Editing a minibinder against pyrroline-5-carboxylate reductase

Target, pyrroline-5-carboxylate reductase: MATALNKNICFIGGGNMAQALIGGLLSRGLPTTRITVSDPVEQIRHILEEKGIQTTIDNVEAVQHADVVVLAVKPQVLATVLQPLKGLLSDKLVISIIAGAEIQTISDLIGGSQRVVRVMPNTPALVQTGAHGIYAPEAVNAQDRELTSQILAATGLTIWVESEAQIDAVTAVSGSGPAYFFYLMESMIRAGKNLGLDEKVATALTLQTALGAAQMAITSSNSPAELRKNVTSPNGTTQAALEVFDRAQISQNIQAALAAAQKRSQELAQELSDKTKSV

Starting binder, 93 residues: SRGAGLEASQRLVSRLMNFIAAGKIDQRTIRELRSDAESYIREVTANRPDFDRLPIRIALAQYQRFRRFLRDNGQPDDPADERIIEALARLGA

Modelled complex:
């Protein structure tokens, strides 16, 4: 069984998600000497160096001794970052968390590697409760898949999807999903204030209720639909509120919203692919 | 550490969820998942009270879904699953 604890891991890009993954690896006991981070931003390198992490600005140097390379840069710089690495990643597991970067696009830029795994993380990974959607082609073997899962596990669930196209659905659900929950919280806080609550009170009630409902749902053998029915007394206040949601077709609006996010994810992937081909 | 308990739960839960999502009965994988759950129980037991209960309750709920999936796909009840569920329930109480 592969273990991350005896692998040299390089991060290309040291932003918040990379830092969360690094924190998870360190908490598992990976020595700091096995992690290298390349990032052009001095402040980011300083933060990491304070944790004992080796840093550089030279991506070629950073990947030299790595067994695993995590690509964590913004999509806008994908070609600029990867083209100098062409031919240097062939014996390495490449894990990409870059939005919109399809495996073929990455593989072409780095010289045709077959060991590229695509991950769609989400921002709750920063609090160790992320949901990572993962796709890997058949050429990625069981050991590389297990290693990928181990690298991600400290920051969230690891859910493998059956096709790369499903990563766009993952993006719609869990990639953008935190914003949907923040939007609901913001709306409830505003509504509570309109009902006469102080802002601090409406905020505390809303956030605590969201936390509690999520914990009930994730620890229950009952579905969210069943849980909802169980707290909806006949002719009660909850029923009155949910009837407003039903008349407003909230469920259908959520379907349309996620379809829009999925479509936008597909468009971004195409735009990125088109840009890298013209380079 | 407390982060280790959350990670251990997330690893087990992810493996169980991925098995269910694949929708295929594979006896080797079923045995491995049972072994993984038993290893998780040993780790939690060795680290009490340092591990938080919420991750344990999440692991319990997902293991119950795994057992239900096996039943729905014609697999016979296995006493190991009952012992695992009972242990997780006790540890997460």
């Amino acid at each position: 069984m592969a273990t991350a604890l005896n692998k040299n891991i390089c991060f290309i890009g040291g932003g918040n998600m990379a830092q969360a993954l690094i924190g998870g690896l360190l908490s598992r006991g990976l020595p700091t000497t096995r992690i290298t981070v390349s990032d052009p931003v001095e402040q980011i390198r300083h933060i990491l160096e304070e944790k004992g992490i080796q840093t550089t600005i030279d991506n070629v140097e950073a990947v030299q001794h790595a067994d695993v390379v995590v690509l964590a840069v913004k999509p806008q710089v994908l070609a600029t970052v990867l083209q100098p690495l062409k031919g240097l990643l062939s014996d390495k597991l490449v894990i990409s968390i870059i939005a919109g970067a399809e495996i073929q696009t990455i593989s072409d830029l780095i010289g045709g590697s077959q060991r590229v795994v695509r991950v769609m993380p989400n921002t709750p990974a920063l609090v160790q409760t992320g949901a990572h959607g993962i796709y890997a082609p058949e050429a990625v073997n069981a050991q590389d898949r297990e290693l990928t899962s181990q690298i991600l596990a400290a920051t969230g669930l690891t859910i493998w999807v059956e096709s790369e196209a499903q990563i766009d659905a993952v993006t719609a659900v869990s990639g953008s999903g935190p914003a949907y929950f923040f939007y609901l919280m913001e709306s409830m806080i505003r509504a509570g204030k309109n009902l006469g609550l102080d802002e601090k009170v409406a905020t505390a009630l809303t956030l605590q209720t969201a936390l509690g409902a999520a914990q009930m749902a994730i620890t229950s053998s009952n579905s969210p639909a069943e849980l909802r029915k169980n707290v909806t007394s006949p002719n009660g206040t909850t029923q009155a509120a949910l009837e407003v949601f039903d008349r407003a077709q909230i469920s259908q609006n959520i379907q349309a919203a996620l379809a829009a996010a999925q479509k936008r994810s597909q468009e971004l992937a195409q735009e990125l692919s088109d840009k890298t081909k013209s380079v | 550490s407390r982060g280790a308990g959350l990670e251990a739960s997330q690893r087990l839960v992810s493996r169980l969820m991925n098995f269910i999502a694949a929708g295929k009965i594979d006896q080797r994988t079923i045995r491995e998942l049972r072994s993984d759950a038993e290893s998780y129980i040993r780790e939690v037991t060795a680290n009490r009270p340092d591990f938080d209960r919420l991750p344990i309750r999440i692991a319990l709920a997902q293991y119950q879904r795994f057992r239900r999936f096996l039943r729905d796909n014609g697999q016979p009840d296995d006493p190991a699953d009952e012992r695992i569920i009972e242990a997780l329930a006790r540890l997460g109480a």

Binder helix 1 lies along a target strand, G156 to W160, and the neighboring helix carrying E146 and A153, while also reaching target R28 and Q128. Binder helix 3 meets another target helix around Q215, I218 and T219. All structures here are computer models, and the binding effects are predicted from them, not measured. Each candidate is made from the parent, the best design so far.

The first candidate is V13P/N18L/R57H. Binder V13 rests on target L157, N18 hydrogen-bonds to the backbone of target T158 and W160, and R57 touches target T219. With these edits, the binder is predicted to bind far worse. No reliable pose emerges. Proline probably distorts helix 1, and leucine cannot replace the asparagine's hydrogen bonds.

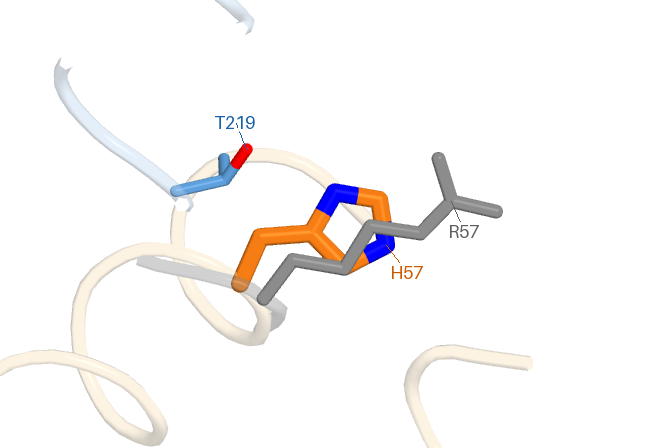
R57H overlaid on the parent's pose near target T219, with the old side chain gray, the new one orange and target residues blue. Throughout, dashed lines are the polar contacts of just the one model drawn; the description keeps to bonds found in a majority of the models.

E7S/M17L/A61D changes E7, which forms a salt bridge with target R28, along with M17 and A61, which lie against target I159 and T219 respectively. The combination is computed to be strongly affinity-reducing. Its placement is uncertain, though a charged aspartate may be poorly accommodated where alanine sits close to the target helix.

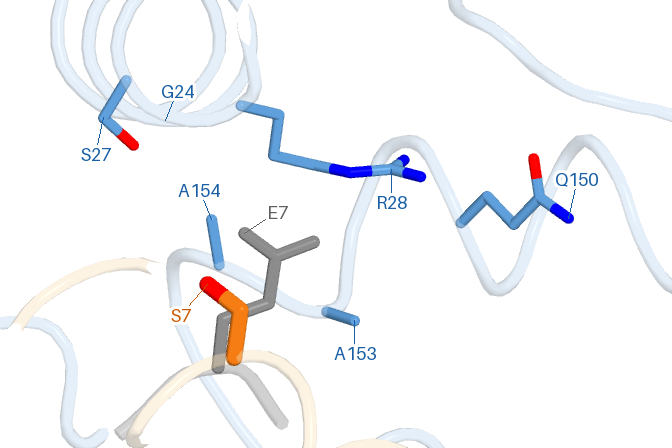
E7S overlaid on the parent's pose, with target R28, A153 and A154.

In R11P/A61L/Q64A, the original residues contact target A153, T219 and, faintly, S221. Introduced together, the edits severely impair predicted binding. The model settles on no clear complex. A proline within helix 1 is a likely cause, and leucine may also crowd position 61.

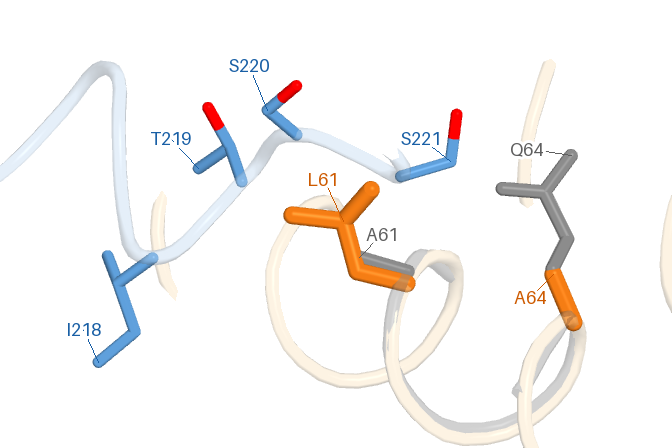
A61L and Q64A overlaid on the parent's pose, with target I218 to S221.

Q10G/R57N/I58A replaces Q10, which hydrogen-bonds to the backbone of target A153 and lies over G156 and L157. Binder R57 and I58 touch target T219 and I218. Set against the parent, this variant is predicted to be a weaker binder. It has no dependable pose, but glycine removes the side-chain amide and may loosen the helix.

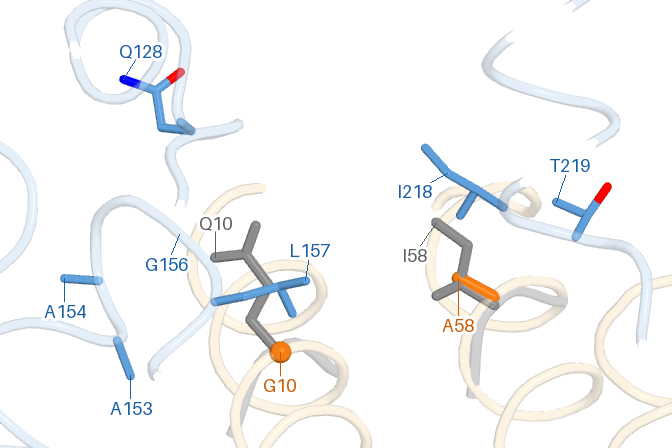
Q10G and I58A, with target A153, G156, L157, I218 and T219.

S14V/N18W/I58L alters S14, which hydrogen-bonds to both backbone and side chain of target T158, and N18, which bonds to the same strand. Binder I58 leans on target I218. Incorporating these edits is expected to reduce affinity sharply. The new contacts are unresolved, but larger, mostly nonpolar side chains plausibly leave the strand's polar groups without partners.

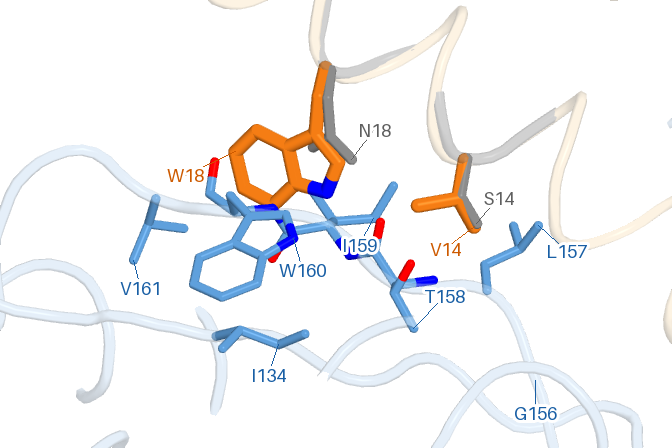
N18W and S14V overlaid on the parent's pose, with target T158, I159 and W160.

Q10A/A21R/L54K edits the glutamine bonded to target A153, an alanine grazing target E162 and a leucine against target Q215. Where these edits are made, modelled affinity falls steeply. The binder cannot be placed with confidence. Loss of the position 10 hydrogen bond may contribute, though its effect cannot be separated from the added charges.

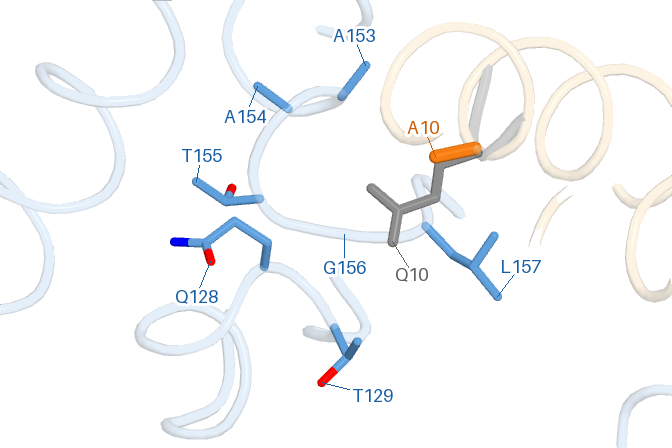
Q10A overlaid on the parent's pose, with target A153, G156 and L157.

S14D/R15I replaces the serine bonded to target T158 and the arginine paired with target E146. If both edits are made, the binder is expected to bind much worse. No convincing pose results. Aspartate cannot donate a hydrogen bond as serine does, and isoleucine cannot form a salt bridge, so either could be responsible.

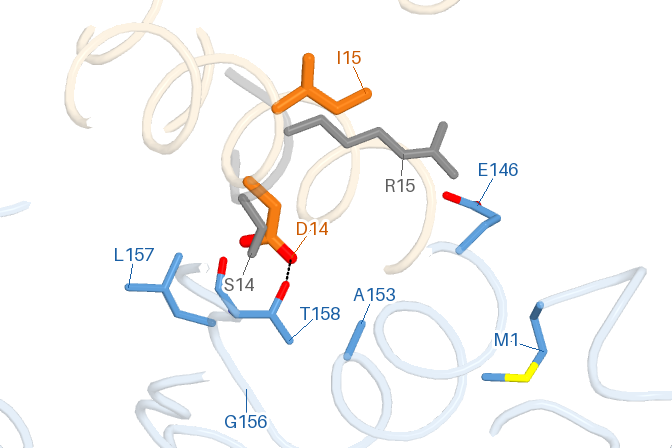
S14D and R15I, with target E146 and T158.

In L6K/A21K, the parent's L6 sits against target Q128, while A21 only brushes target E162. The pair is predicted to be an affinity-reducing change. The bound arrangement is unclear, but lysine may be a poor substitute for leucine's nonpolar packing.

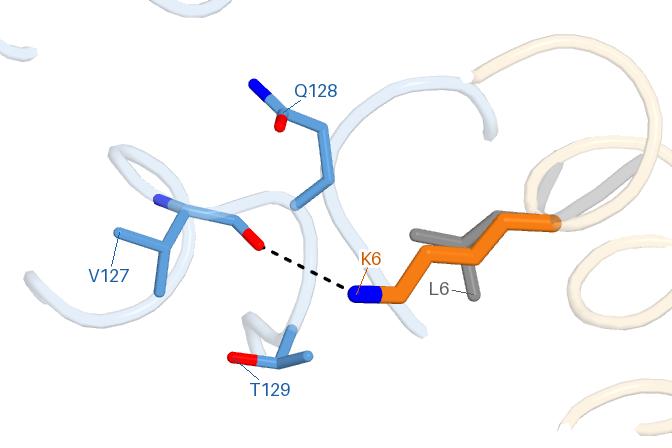
L6K, with target V127, Q128 and T129.

E7A/A8Q/R11L changes E7, the salt-bridge partner of target R28, and A8, which has no steady contact. Binder R11 rests on target A153, close to the like charge of target R28. In this binder, the edits improve predicted binding, and the candidate becomes the parent. A7 still touches target R28 and A154, Q8 grazes target M1, and L11 covers target S149 and A153, although binder N18 loses its packing against target I159. Trading charge repulsion for nonpolar contact probably outweighs the lost salt bridge, but no edit is tested alone.

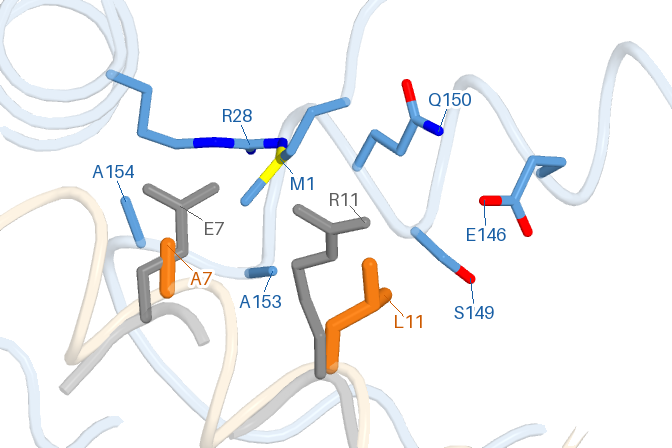
E7A and R11L, with target R28, S149, A153 and A154.

A7V/N18K/L54N alters the alanine beside target R28 and A154, the asparagine bonded to target T158 and W160, and the leucine on target Q215. Compared with the parent, the variant is a far weaker binder in the predictions. No trustworthy pose is found. Lysine cannot both donate and accept hydrogen bonds as an amide does, and branched valine may suit the helix poorly.

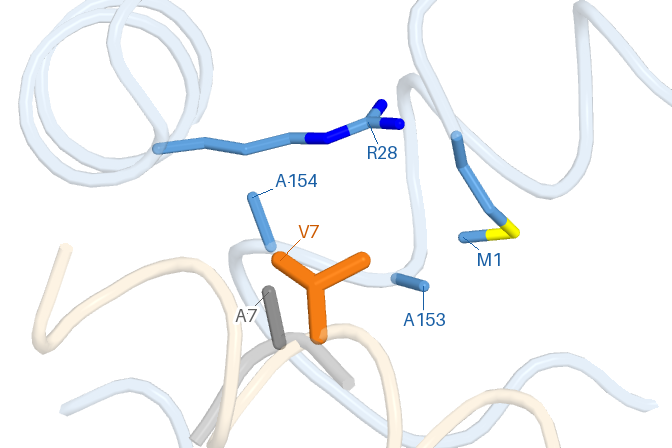
A7V, with target M1, R28, A153 and A154.

A7E/S14F/I58V returns glutamate to the position facing target R28, replaces the serine bonded to target T158 and shortens the isoleucine on target I218. Incorporating the set is predicted to reduce affinity greatly. The complex is poorly defined, and a bulky ring in place of the small hydroxyl seems the likeliest cause.

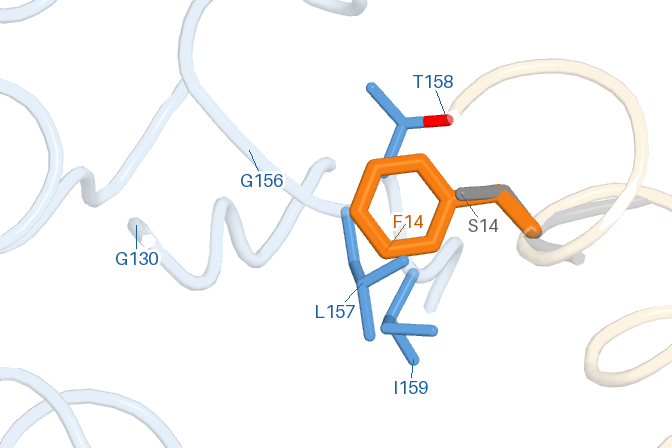
S14F overlaid on the parent's pose, with target G156 to I159.

Q10N/E43D/I58A shortens the glutamine bonded to target A153, a helix 2 glutamate without steady target contact, and the isoleucine on target I218. With these edits, computed affinity climbs, and all are carried forward. N10 keeps the backbone hydrogen bond and the packing against target G156 and L157. A58 only skims target I218 and T219, while binder Q64 and R65 now rest on target S221. The shorter side chains may let the helices settle differently. I58A also appears in the weaker Q10G/R57N/I58A, so its own contribution is uncertain.

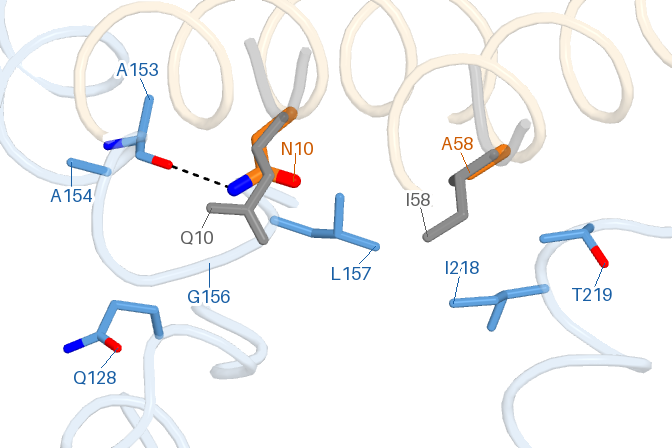
Q10N and I58A, with target A153, G156, L157, I218 and T219.

R15N/A61E changes the arginine paired with target E146 and the alanine against target T219 and S220. If these edits are made, the binder is predicted to bind far worse. N15 makes no steady contact. E61 reaches target T219 through S221, but binder Q64 and R65 lose their packing on S221. The missing salt bridge and a displaced helix 3 could both contribute.

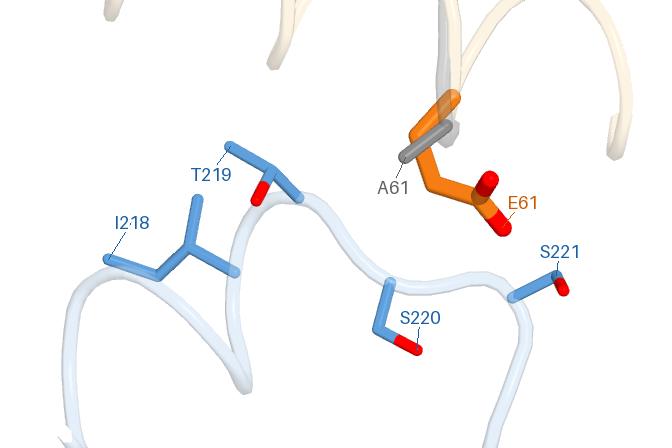
A61E, with target I218, T219, S220 and S221.

V44A/P55D edits binder helices 2 and 3 at positions with no steady target contact. The change is computed to be affinity-enhancing, and this candidate becomes the parent. Neither new residue engages the target, and binder L54 loses its contact with target Q215, so the contacts do not explain the gain. Removing proline might allow a more regular helix 3.

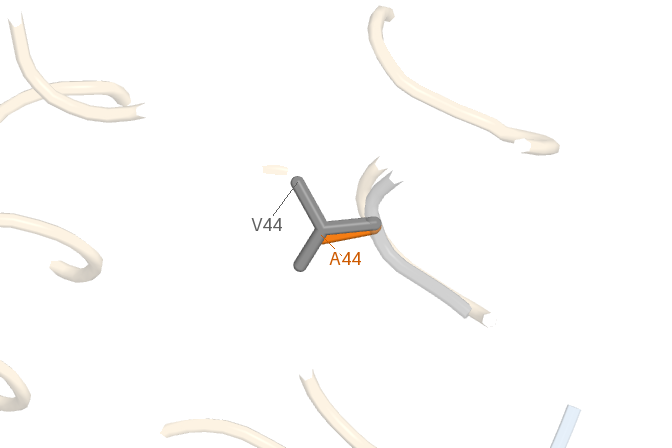
V44A, with no target residue close enough to be drawn.

L6Q/L11F replaces the leucines lying on target Q128 and A154 and on target S149 and A153, respectively. Introducing the pair greatly impairs modelled binding. Q6 retains only target Q128, while F11 spreads over target M1, E146, S149 and Q150 but leaves A153. Binder A7 loses target A153 and A154, and binder R15 loses its salt bridge. The larger ring may push helix 1 out of position despite its own added contacts.

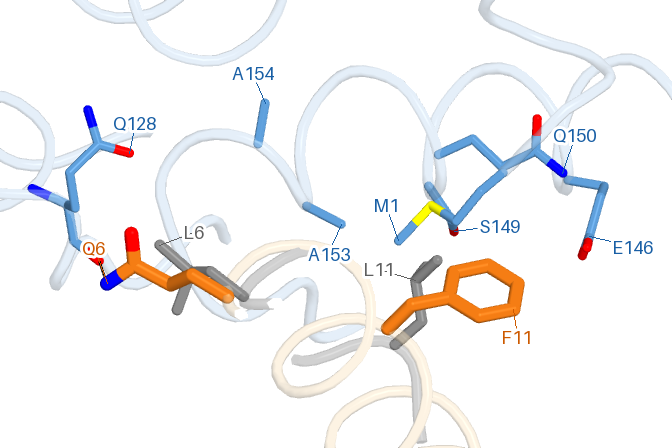
L11F and L6Q, with target M1, Q128, E146, S149, Q150 and A153.

L6A/N10S/R65A trims the leucine on target Q128 and A154, the asparagine now bonded to the backbone of target A153 and G156, and the arginine bonded to the backbone of target S220. Against the parent, this is predicted to be a much weaker binder. A6 and A65 have no steady contacts, and S10 touches target G156 without hydrogen bonding. Binder S1 also loses its bond to target S27. The new side chains appear too short to reach their partners.

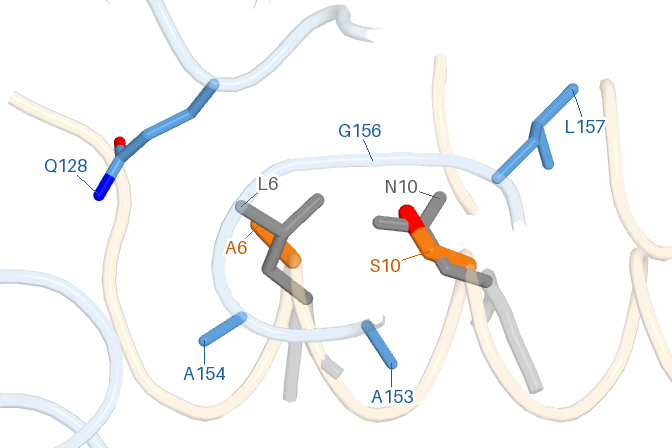
N10S and L6A, with target Q128, A153, A154, G156 and L157.

N18Q/D43Q lengthens the asparagine bonded to the backbone of target T158 and W160 and changes an aspartate with no steady contact. Incorporating these edits is expected to reduce affinity. Q18 keeps its hold on target W160 but loses the bond to T158, while binder Q43 stays off the interface and L54 regains target Q215. The extra methylene probably puts the amide out of register with the strand.

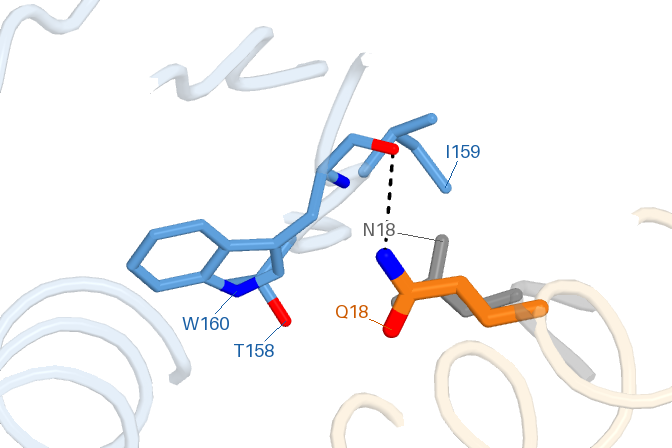
N18Q, with target T158, I159 and W160.

The best design overall is the V44A/P55D candidate, which carries E7A/A8Q/Q10N/R11L/E43D/V44A/P55D/I58A relative to the start. It is predicted to bind far better than the starting binder, with a confidently modelled interface.

Final sequence: SRGAGLAQSNLLVSRLMNFIAAGKIDQRTIRELRSDAESYIRDATANRPDFDRLDIRAALAQYQRFRRFLRDNGQPDDPADERIIEALARLGA

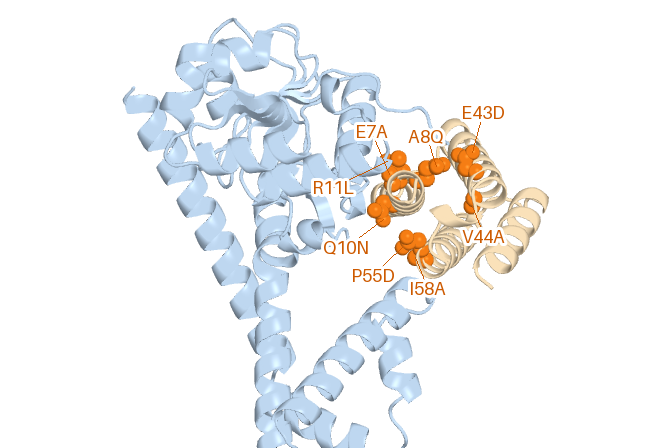
The whole final complex, with the target pale blue, the binder pale orange and side chains that differ from the start as orange spheres.

The predictions favor a helix that offers compact polar side chains to the target's exposed backbone. That means an amide at binder position 10 for target A153 and G156, serine at 14 for target T158, and asparagine at 18 for target T158 and W160. Around these, they favor moderately sized nonpolar residues, with binder L6, A7 and L11 covering target Q128, S149, A153 and A154, and binder V13 and M17 covering target L157 and I159. Binder R15 supplies a positive charge for target E146. On helix 3, the favored arrangement keeps A61 small against target T219 and S220, while binder R57, Q64, R65 and R68 reach target T219 to S221 with long polar side chains.

The predictions argue against proline or glycine within helix 1, aromatic bulk at 11, 14 or 18, larger residues at 61, and edits that give up backbone hydrogen bonds. A positive charge beside target R28 also looks unfavorable. Because every candidate combines edits, these position-by-position preferences remain inferences.